# Substitutions in an antibody Fv against the molybdopterin synthase sulfur carrier subunit

The target is the molybdopterin synthase sulfur carrier subunit from Alteromonadaceae.

Target sequence (residues cited without a prefix): MITVKTFAQVRELSGCGQLQVPFEAGLDVASLILRLQQQSPAWHDALEGTVLCAVNQTLCDSSALLNENDEVAFFPPVTGG

Starting Fv (heavy chain, HC, and light chain, LC, each numbered sequentially): VH: QVQLQESGPGLVKPSETLSLTCTVSGFSGKYYYDHWVRQAPGKGLEWLGVIDEGGVTIYNTPFTSRLTISVDTSKNQFSLKLSSVTAADTAVYYCARQDDYGDIHWGQGTLVTVSS VL: EIVLTQSPDFQSVTPKEKVTITCRASQSVDDGLHWYQQKPDQSPKLLIKHADELESGIPSRFSGSGSGTDFTLTINSLEAEDAATYYCQQDYFVAWTFGQGTKLEIK

All structures are modelled, and every effect on binding is computed rather than measured.

(1) HC D52Q + HC V56Y + HC G102I + LC V94W scores far below the starting design, which remains the running best. In the original CDR-H2, HC D52 forms a salt bridge with R11 and a hydrogen bond to the A8 backbone, while HC V56 lies against K5, F7, R11 and G17. The variant cannot be placed reliably on the target. Lost charge and added bulk are both plausible causes.

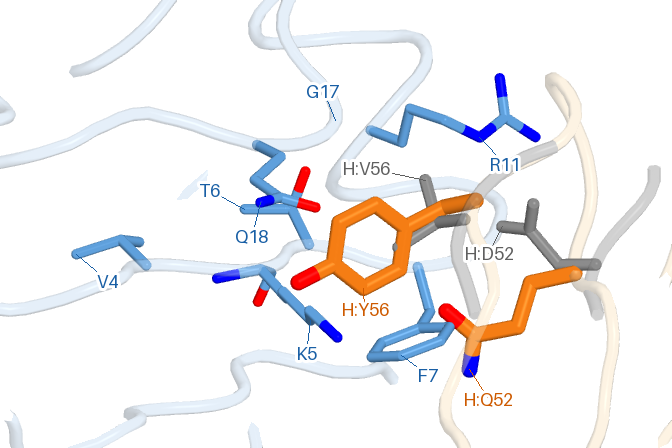
HC V56Y and HC D52Q overlaid on the earlier pose near K5, F7 and R11, with old side chains gray, new ones orange and target residues blue. The close-ups each come from a single predicted structure, whose polar contacts are dashed; the discussion ignores those that don't recur across predictions.

(2) HC G54W, in CDR-H2, is predicted to be beneficial and is carried forward. Glycine only grazes R11, whereas tryptophan packs against R11, G15 and C16. The broad indole probably helps by covering surface that was left open. Nearby, HC Y33 gains a hydrogen bond to the A8 backbone, and HC K30 loses its salt bridge with E12.

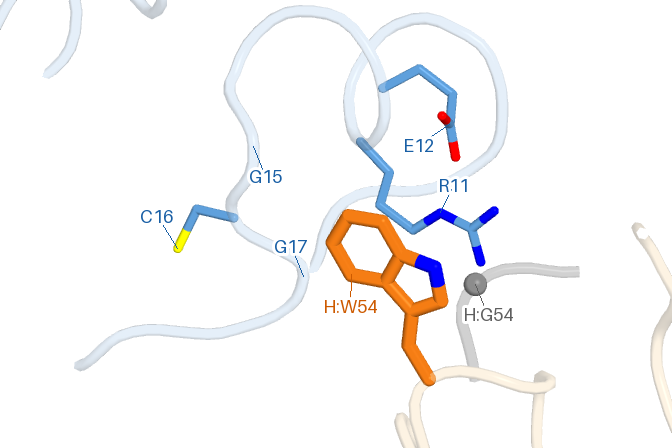
HC G54W with target residues R11, E12, G15, C16 and G17.

(3) With HC W54D + HC V56A + LC Y92L + LC F93Y, predicted binding is much weaker than for the running best. The substitutions remove the new indole, shorten the valine beside F7 and alter two CDR-L3 aromatics: LC Y92, which rests on L52 and L59, and LC F93, which meets A54, Q57, A73 and F75. Reduced hydrophobic packing is a reasonable inference, but no dependable binding mode emerges.

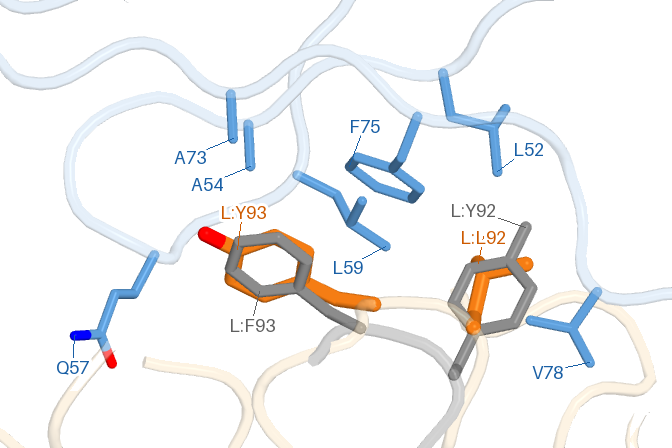
LC F93Y and LC Y92L near L52, A54, L59 and F75.

(4) LC F93Q alone is predicted to be strongly deleterious. The phenyl ring occupies a largely nonpolar patch formed by the strand residues A54, A73 and F75, and with glutamine the Fv has no well-defined position. A flexible, polar amide is probably a poor replacement for a ring on this surface.

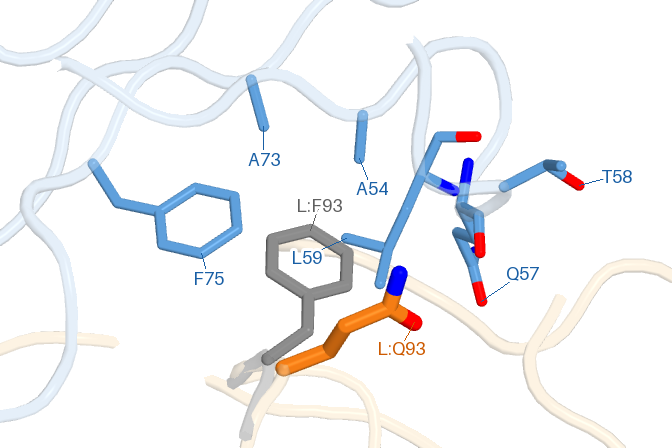
LC F93Q overlaid on the earlier pose, with A54, Q57, A73 and F75.

(5) HC I58E + HC Y59R + HC Y101Q + LC F93D is predicted to destabilize the complex severely. In the running best, HC I58 packs against F7 and Q57, HC Y59 bonds to Q57 through its backbone, and HC Y101 in CDR-H3 makes no persistent contact. The variant's geometry is uncertain, but carboxylates at two hydrophobic packing positions would presumably be costly to bury.

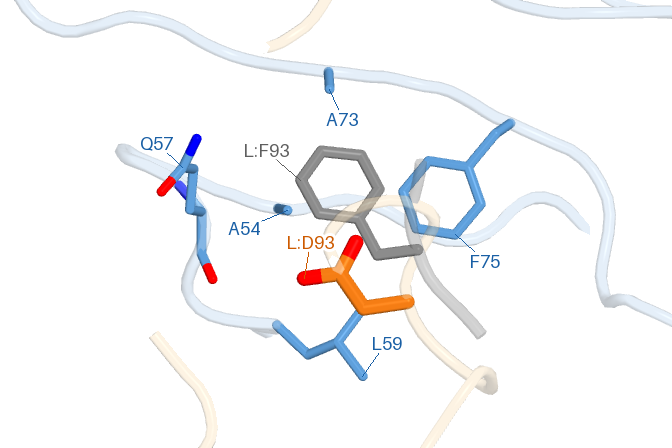
LC F93D among A54, Q57, L59, A73 and F75.

(6) HC T57R + LC S28R + LC Y92D + LC F93A scores far below the running best. Arginines replace a threonine whose backbone bonds to K5 and a CDR-L1 serine at the edge of L59, and both CDR-L3 rings covering L52, L59 and F75 are removed. No reliable complex is obtained. Loss of the rings is a likely contributor, consistent with variant 4, though it is not isolated here.

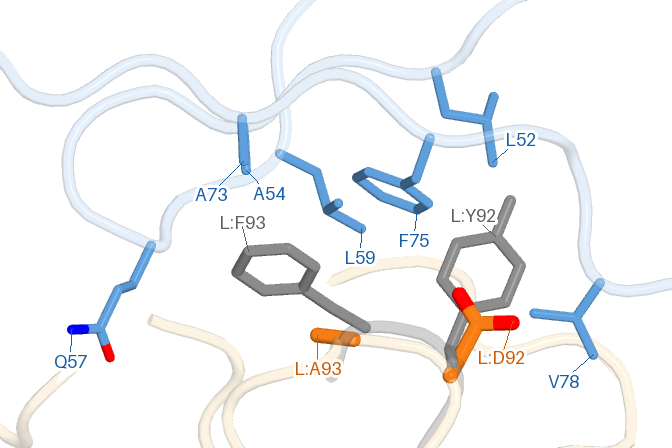
LC F93A and LC Y92D overlaid on the earlier pose, with L52, L59 and F75.

(7) For HC W54L, predicted binding is much weaker. Leucine still packs against R11 but no longer against G15 or C16, and the contact between LC A95 and Q57 also disappears. Hydrophobicity alone seems insufficient at this CDR-H2 position, where a branched side chain lacks the reach and flat face of the indole.

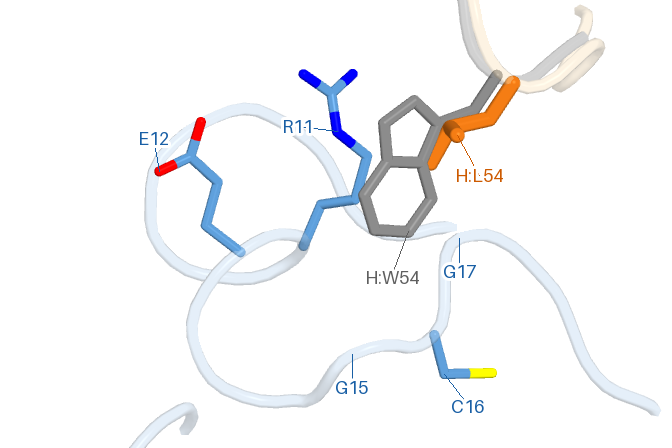
HC W54L beside R11, G15 and C16.

(8) HC E53Q, in CDR-H2, is predicted to be highly deleterious. Glutamate forms a salt bridge with the helix residue R11, whereas the similarly sized glutamine holds no stable contact. The neighboring bridge from HC D52 to R11 is lost too, and new HC Y31 contacts with A8, Q9 and E12 do not compensate. Negative charge beside R11 therefore appears important.

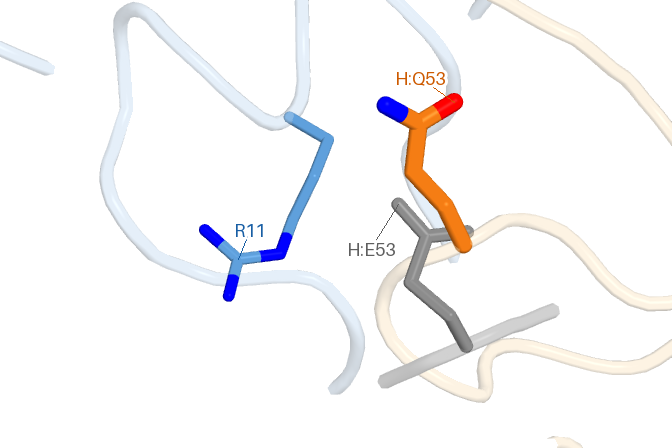
HC E53Q and target residue R11.

(9) LC Y92W scores far below the running best. Tyrosine packs against L52 and L59; tryptophan keeps L52 but trades L59 for P77 and V78, while LC A95 loses its packing with Q57. The larger ring may fit this part of CDR-L3 less well, with its new contacts failing to replace those given up.

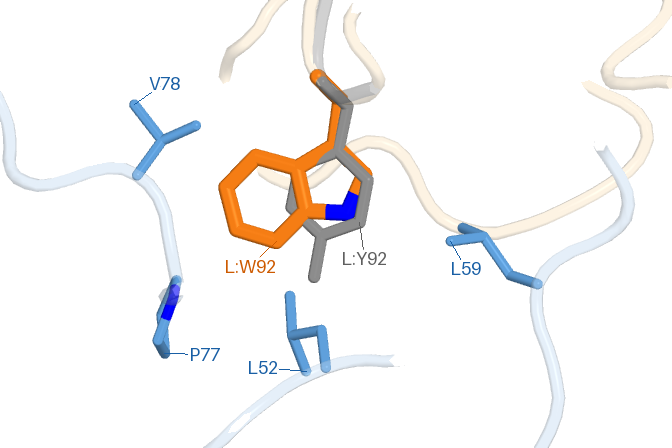
LC Y92W with L52, L59, P77 and V78.

(10) HC E53D is predicted to stabilize the complex and joins HC G54W in the running best. Aspartate preserves the salt bridge with R11, in keeping with the need for charge inferred from variant 8. No contact is gained, and LC A95 loses its packing with Q57, so the contacts do not explain the improvement. A shorter acid may sacrifice less flexibility on pairing.

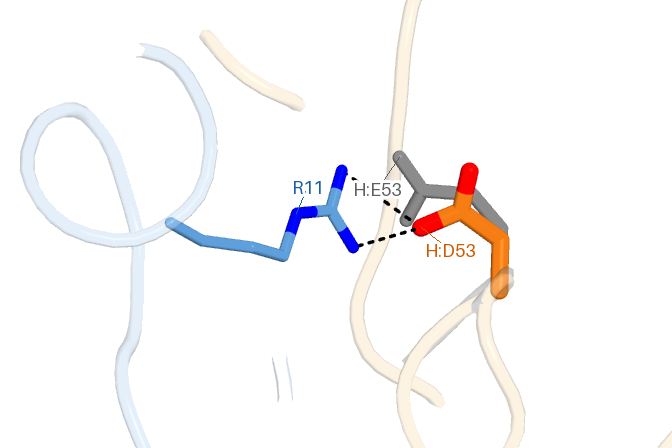
HC E53D and target residue R11.

(11) With LC V94P, in CDR-L3, predicted binding is weaker, and the substitution is not kept. Valine contacts F7, whereas proline contacts both F7 and F75, and HC Y33 also gains packing against F7. These added contacts do not account for the decline. Proline restricts the backbone, which might be unfavorable with the loop's present neighbors.

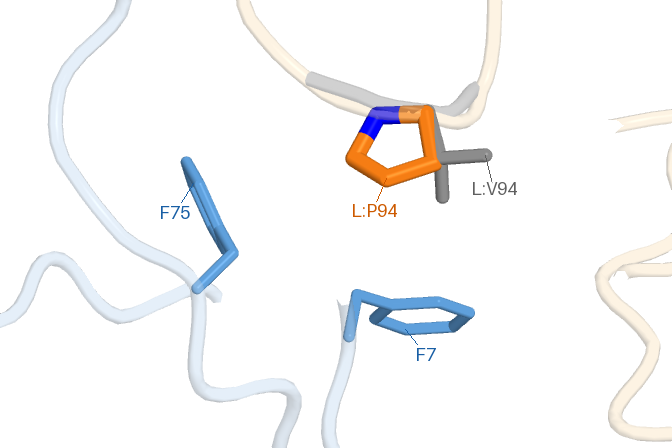
LC V94P near F7 and F75.

(12) HC Y59T is predicted to be neutral, leaving the running best unchanged. Both residues hydrogen-bond to Q57 through the backbone. This CDR-H2 position probably tolerates the loss of its ring because the main chain supplies the interaction.

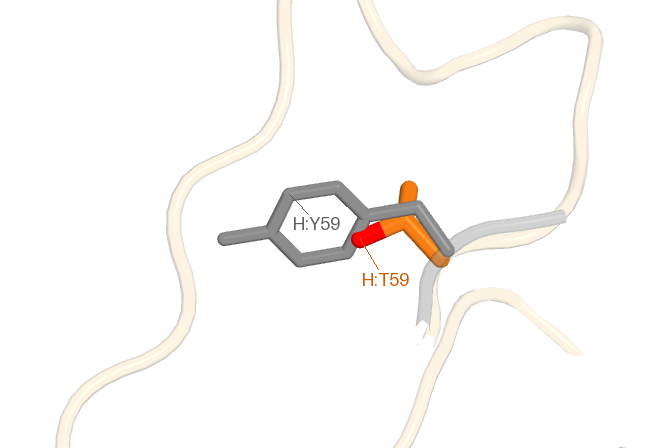
HC Y59T, with no target residue close enough to be drawn.

(13) HC W54G + HC V56I + HC I58L + LC F93Y scores below the running best. Glycine gives up the indole's packing against R11 and G15 to G17. HC I56 adds R11, HC L58 keeps F7 but loses Q57, and LC Y93 exchanges A73 for L59. CDR-H1 regains its polar contacts with E12. The lost packing may outweigh these gains, but no single substitution can be blamed.

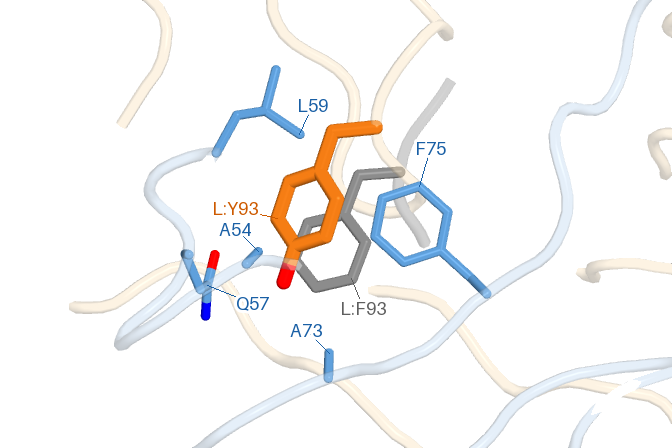
LC F93Y with A54, Q57, L59, A73 and F75.

(14) HC Y31H + HC W54G + LC D31K + LC F93Y is predicted to destabilize the complex greatly. In CDR-H1, tyrosine packing against R11 and E12 gives way to a histidine that contacts A8 and hydrogen-bonds to E12. In CDR-L1, lysine loses the aspartate's marginal contact with V78 and G80. The other two substitutions alter contacts as in variant 13, and the larger penalty has no clear structural explanation.

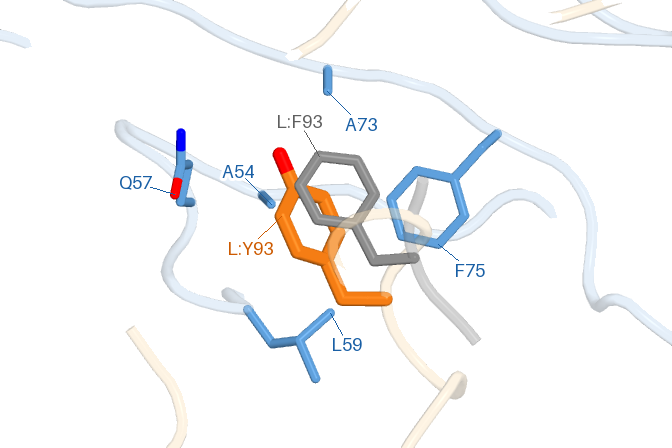
LC F93Y beside target residues A54, Q57, L59 and F75.

(15) For HC W54G + HC Y59V + LC V94P + LC A95L, predicted binding is stronger, and all four substitutions enter the running best. In CDR-L3, LC A95 scarcely reaches Q57, whereas leucine packs against Q57 and F75; LC P94 contacts F75 where valine contacted F7. HC V59 retains the backbone bond to Q57. The indole's contacts are lost, but HC K30 and HC Y31 recover their polar interactions with E12. Because proline alone was unfavorable, extra packing by leucine is an attractive explanation, although its effect cannot be separated from the rest.

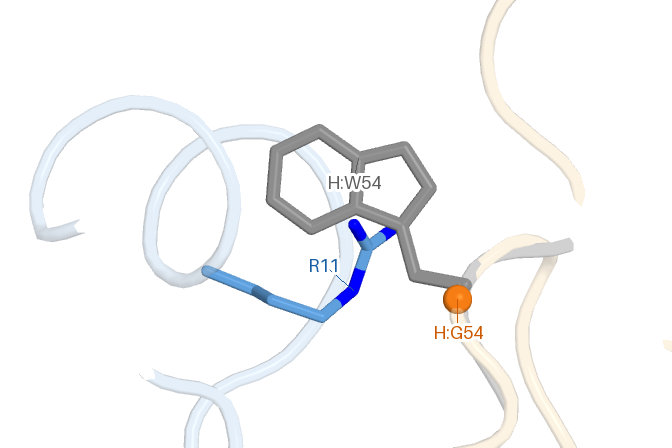
HC W54G near R11, with the old binder overlaid on the new pose.

(16) HC V56I scores level with the running best and is not adopted. Isoleucine keeps the contacts with K5, F7 and G17 and adds one with R11. The site appears to have room for an extra methyl group without profiting from it.

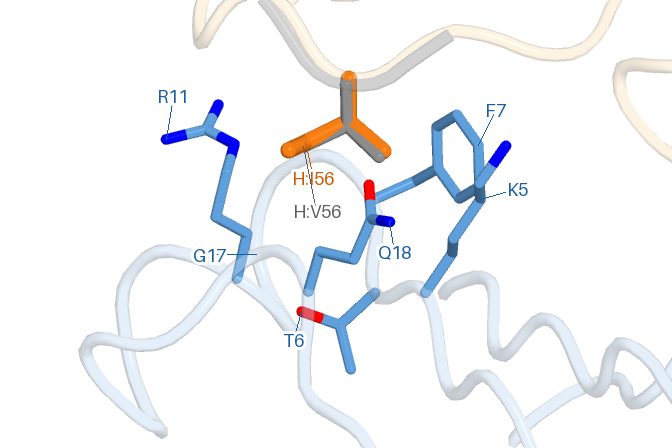
HC V56I with K5, F7, R11 and G17.

(17) HC Y31H + HC Y33K + HC I58T + LC L95V is predicted to be strongly deleterious. In the running best, HC Y31 engages A8, Q9 and E12, HC Y33 and HC I58 both pack against F7, and LC L95 covers Q57 and F75. The variant finds no trustworthy orientation. Charged or polar groups around F7, together with a shorter side chain at F75, could erode the nonpolar center of the interface.

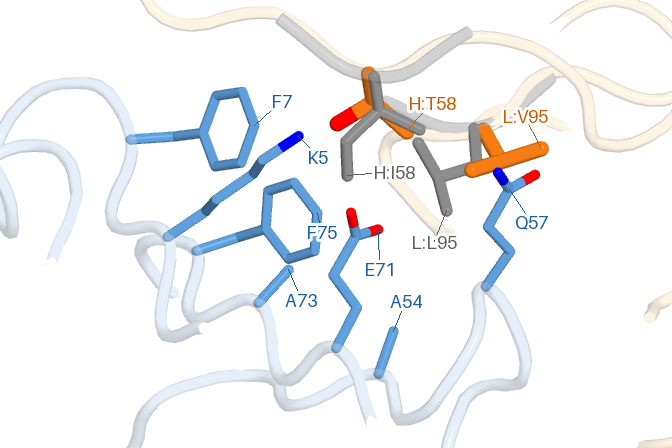
HC I58T and LC L95V overlaid on the earlier pose, with F7, Q57 and F75.

(18) HC T57A + HC I58L + LC F93Y + LC L95A scores far below the running best. HC A57 keeps the backbone bond to K5, and LC Y93 adds A54, Q57 and A73 to the phenylalanine's contacts. However, HC L58 loses Q57, and LC A95 gives up the leucine's packing against Q57 and F75. This fits a useful role for LC L95, although a hydroxyl on the nonpolar patch or the altered branching at HC 58 could also contribute.

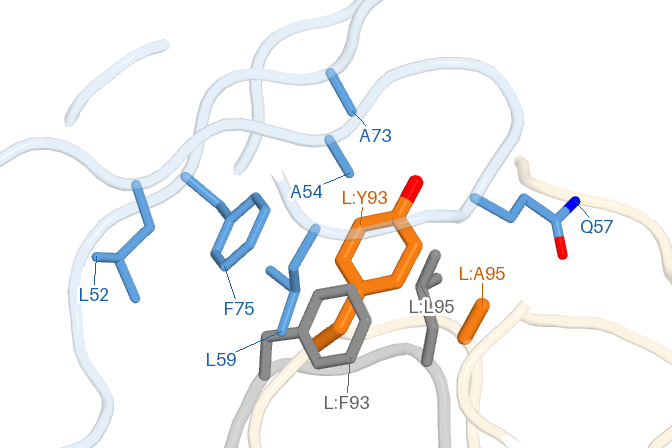
LC F93Y and LC L95A with A54, Q57, L59, A73 and F75.

The best design overall is variant 15, which scores far above the starting Fv and differs from it by HC E53D + HC Y59V + LC V94P + LC A95L. Its interface is modelled with confidence.

Final sequence: VH: QVQLQESGPGLVKPSETLSLTCTVSGFSGKYYYDHWVRQAPGKGLEWLGVIDDGGVTIVNTPFTSRLTISVDTSKNQFSLKLSSVTAADTAVYYCARQDDYGDIHWGQGTLVTVSS VL: EIVLTQSPDFQSVTPKEKVTITCRASQSVDDGLHWYQQKPDQSPKLLIKHADELESGIPSRFSGSGSGTDFTLTINSLEAEDAATYYCQQDYFPLWTFGQGTKLEIK

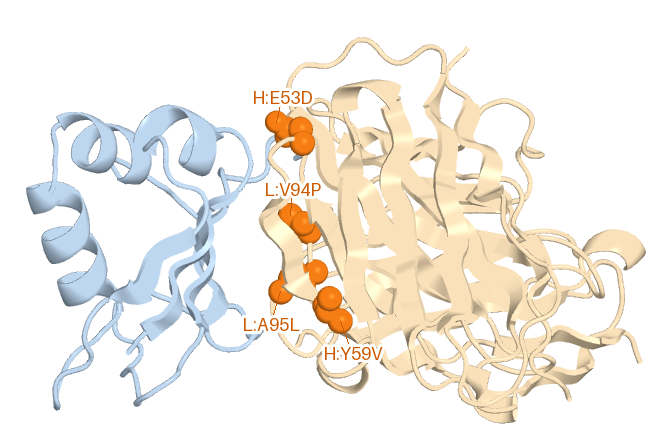
The final complex, with the target pale blue, the binder pale orange and side chains that differ from the start as orange spheres.

At the target's helix, the predictions favor complementary charge. HC D52 and HC D53 pair with R11, with aspartate preferred to glutamate at HC 53 and glutamine strongly disfavored. HC K30 and HC Y31 engage E12. Tryptophan at HC 54 outperforms glycine and leucine in single substitutions, but the best design does without it.

Across F7, L52, L59 and F75, the predictions favor closely fitted aromatic and aliphatic side chains. HC Y33, HC V56 and HC I58 surround F7, LC Y92 covers L52 and L59, and LC F93, LC P94 and LC L95 meet F75. The proline is supported only in the combination that includes the leucine. HC 57 and HC 59 bond through their backbones to K5 and Q57, and HC 59 accepts smaller side chains, while HC 56 takes valine or isoleucine.

The clearest predicted liabilities are a neutral amide at HC 53, leucine at HC 54, tryptophan at LC 92 and glutamine at LC 93. Every variant that replaces LC F93 scores lower, even with tyrosine, although only glutamine is tested alone.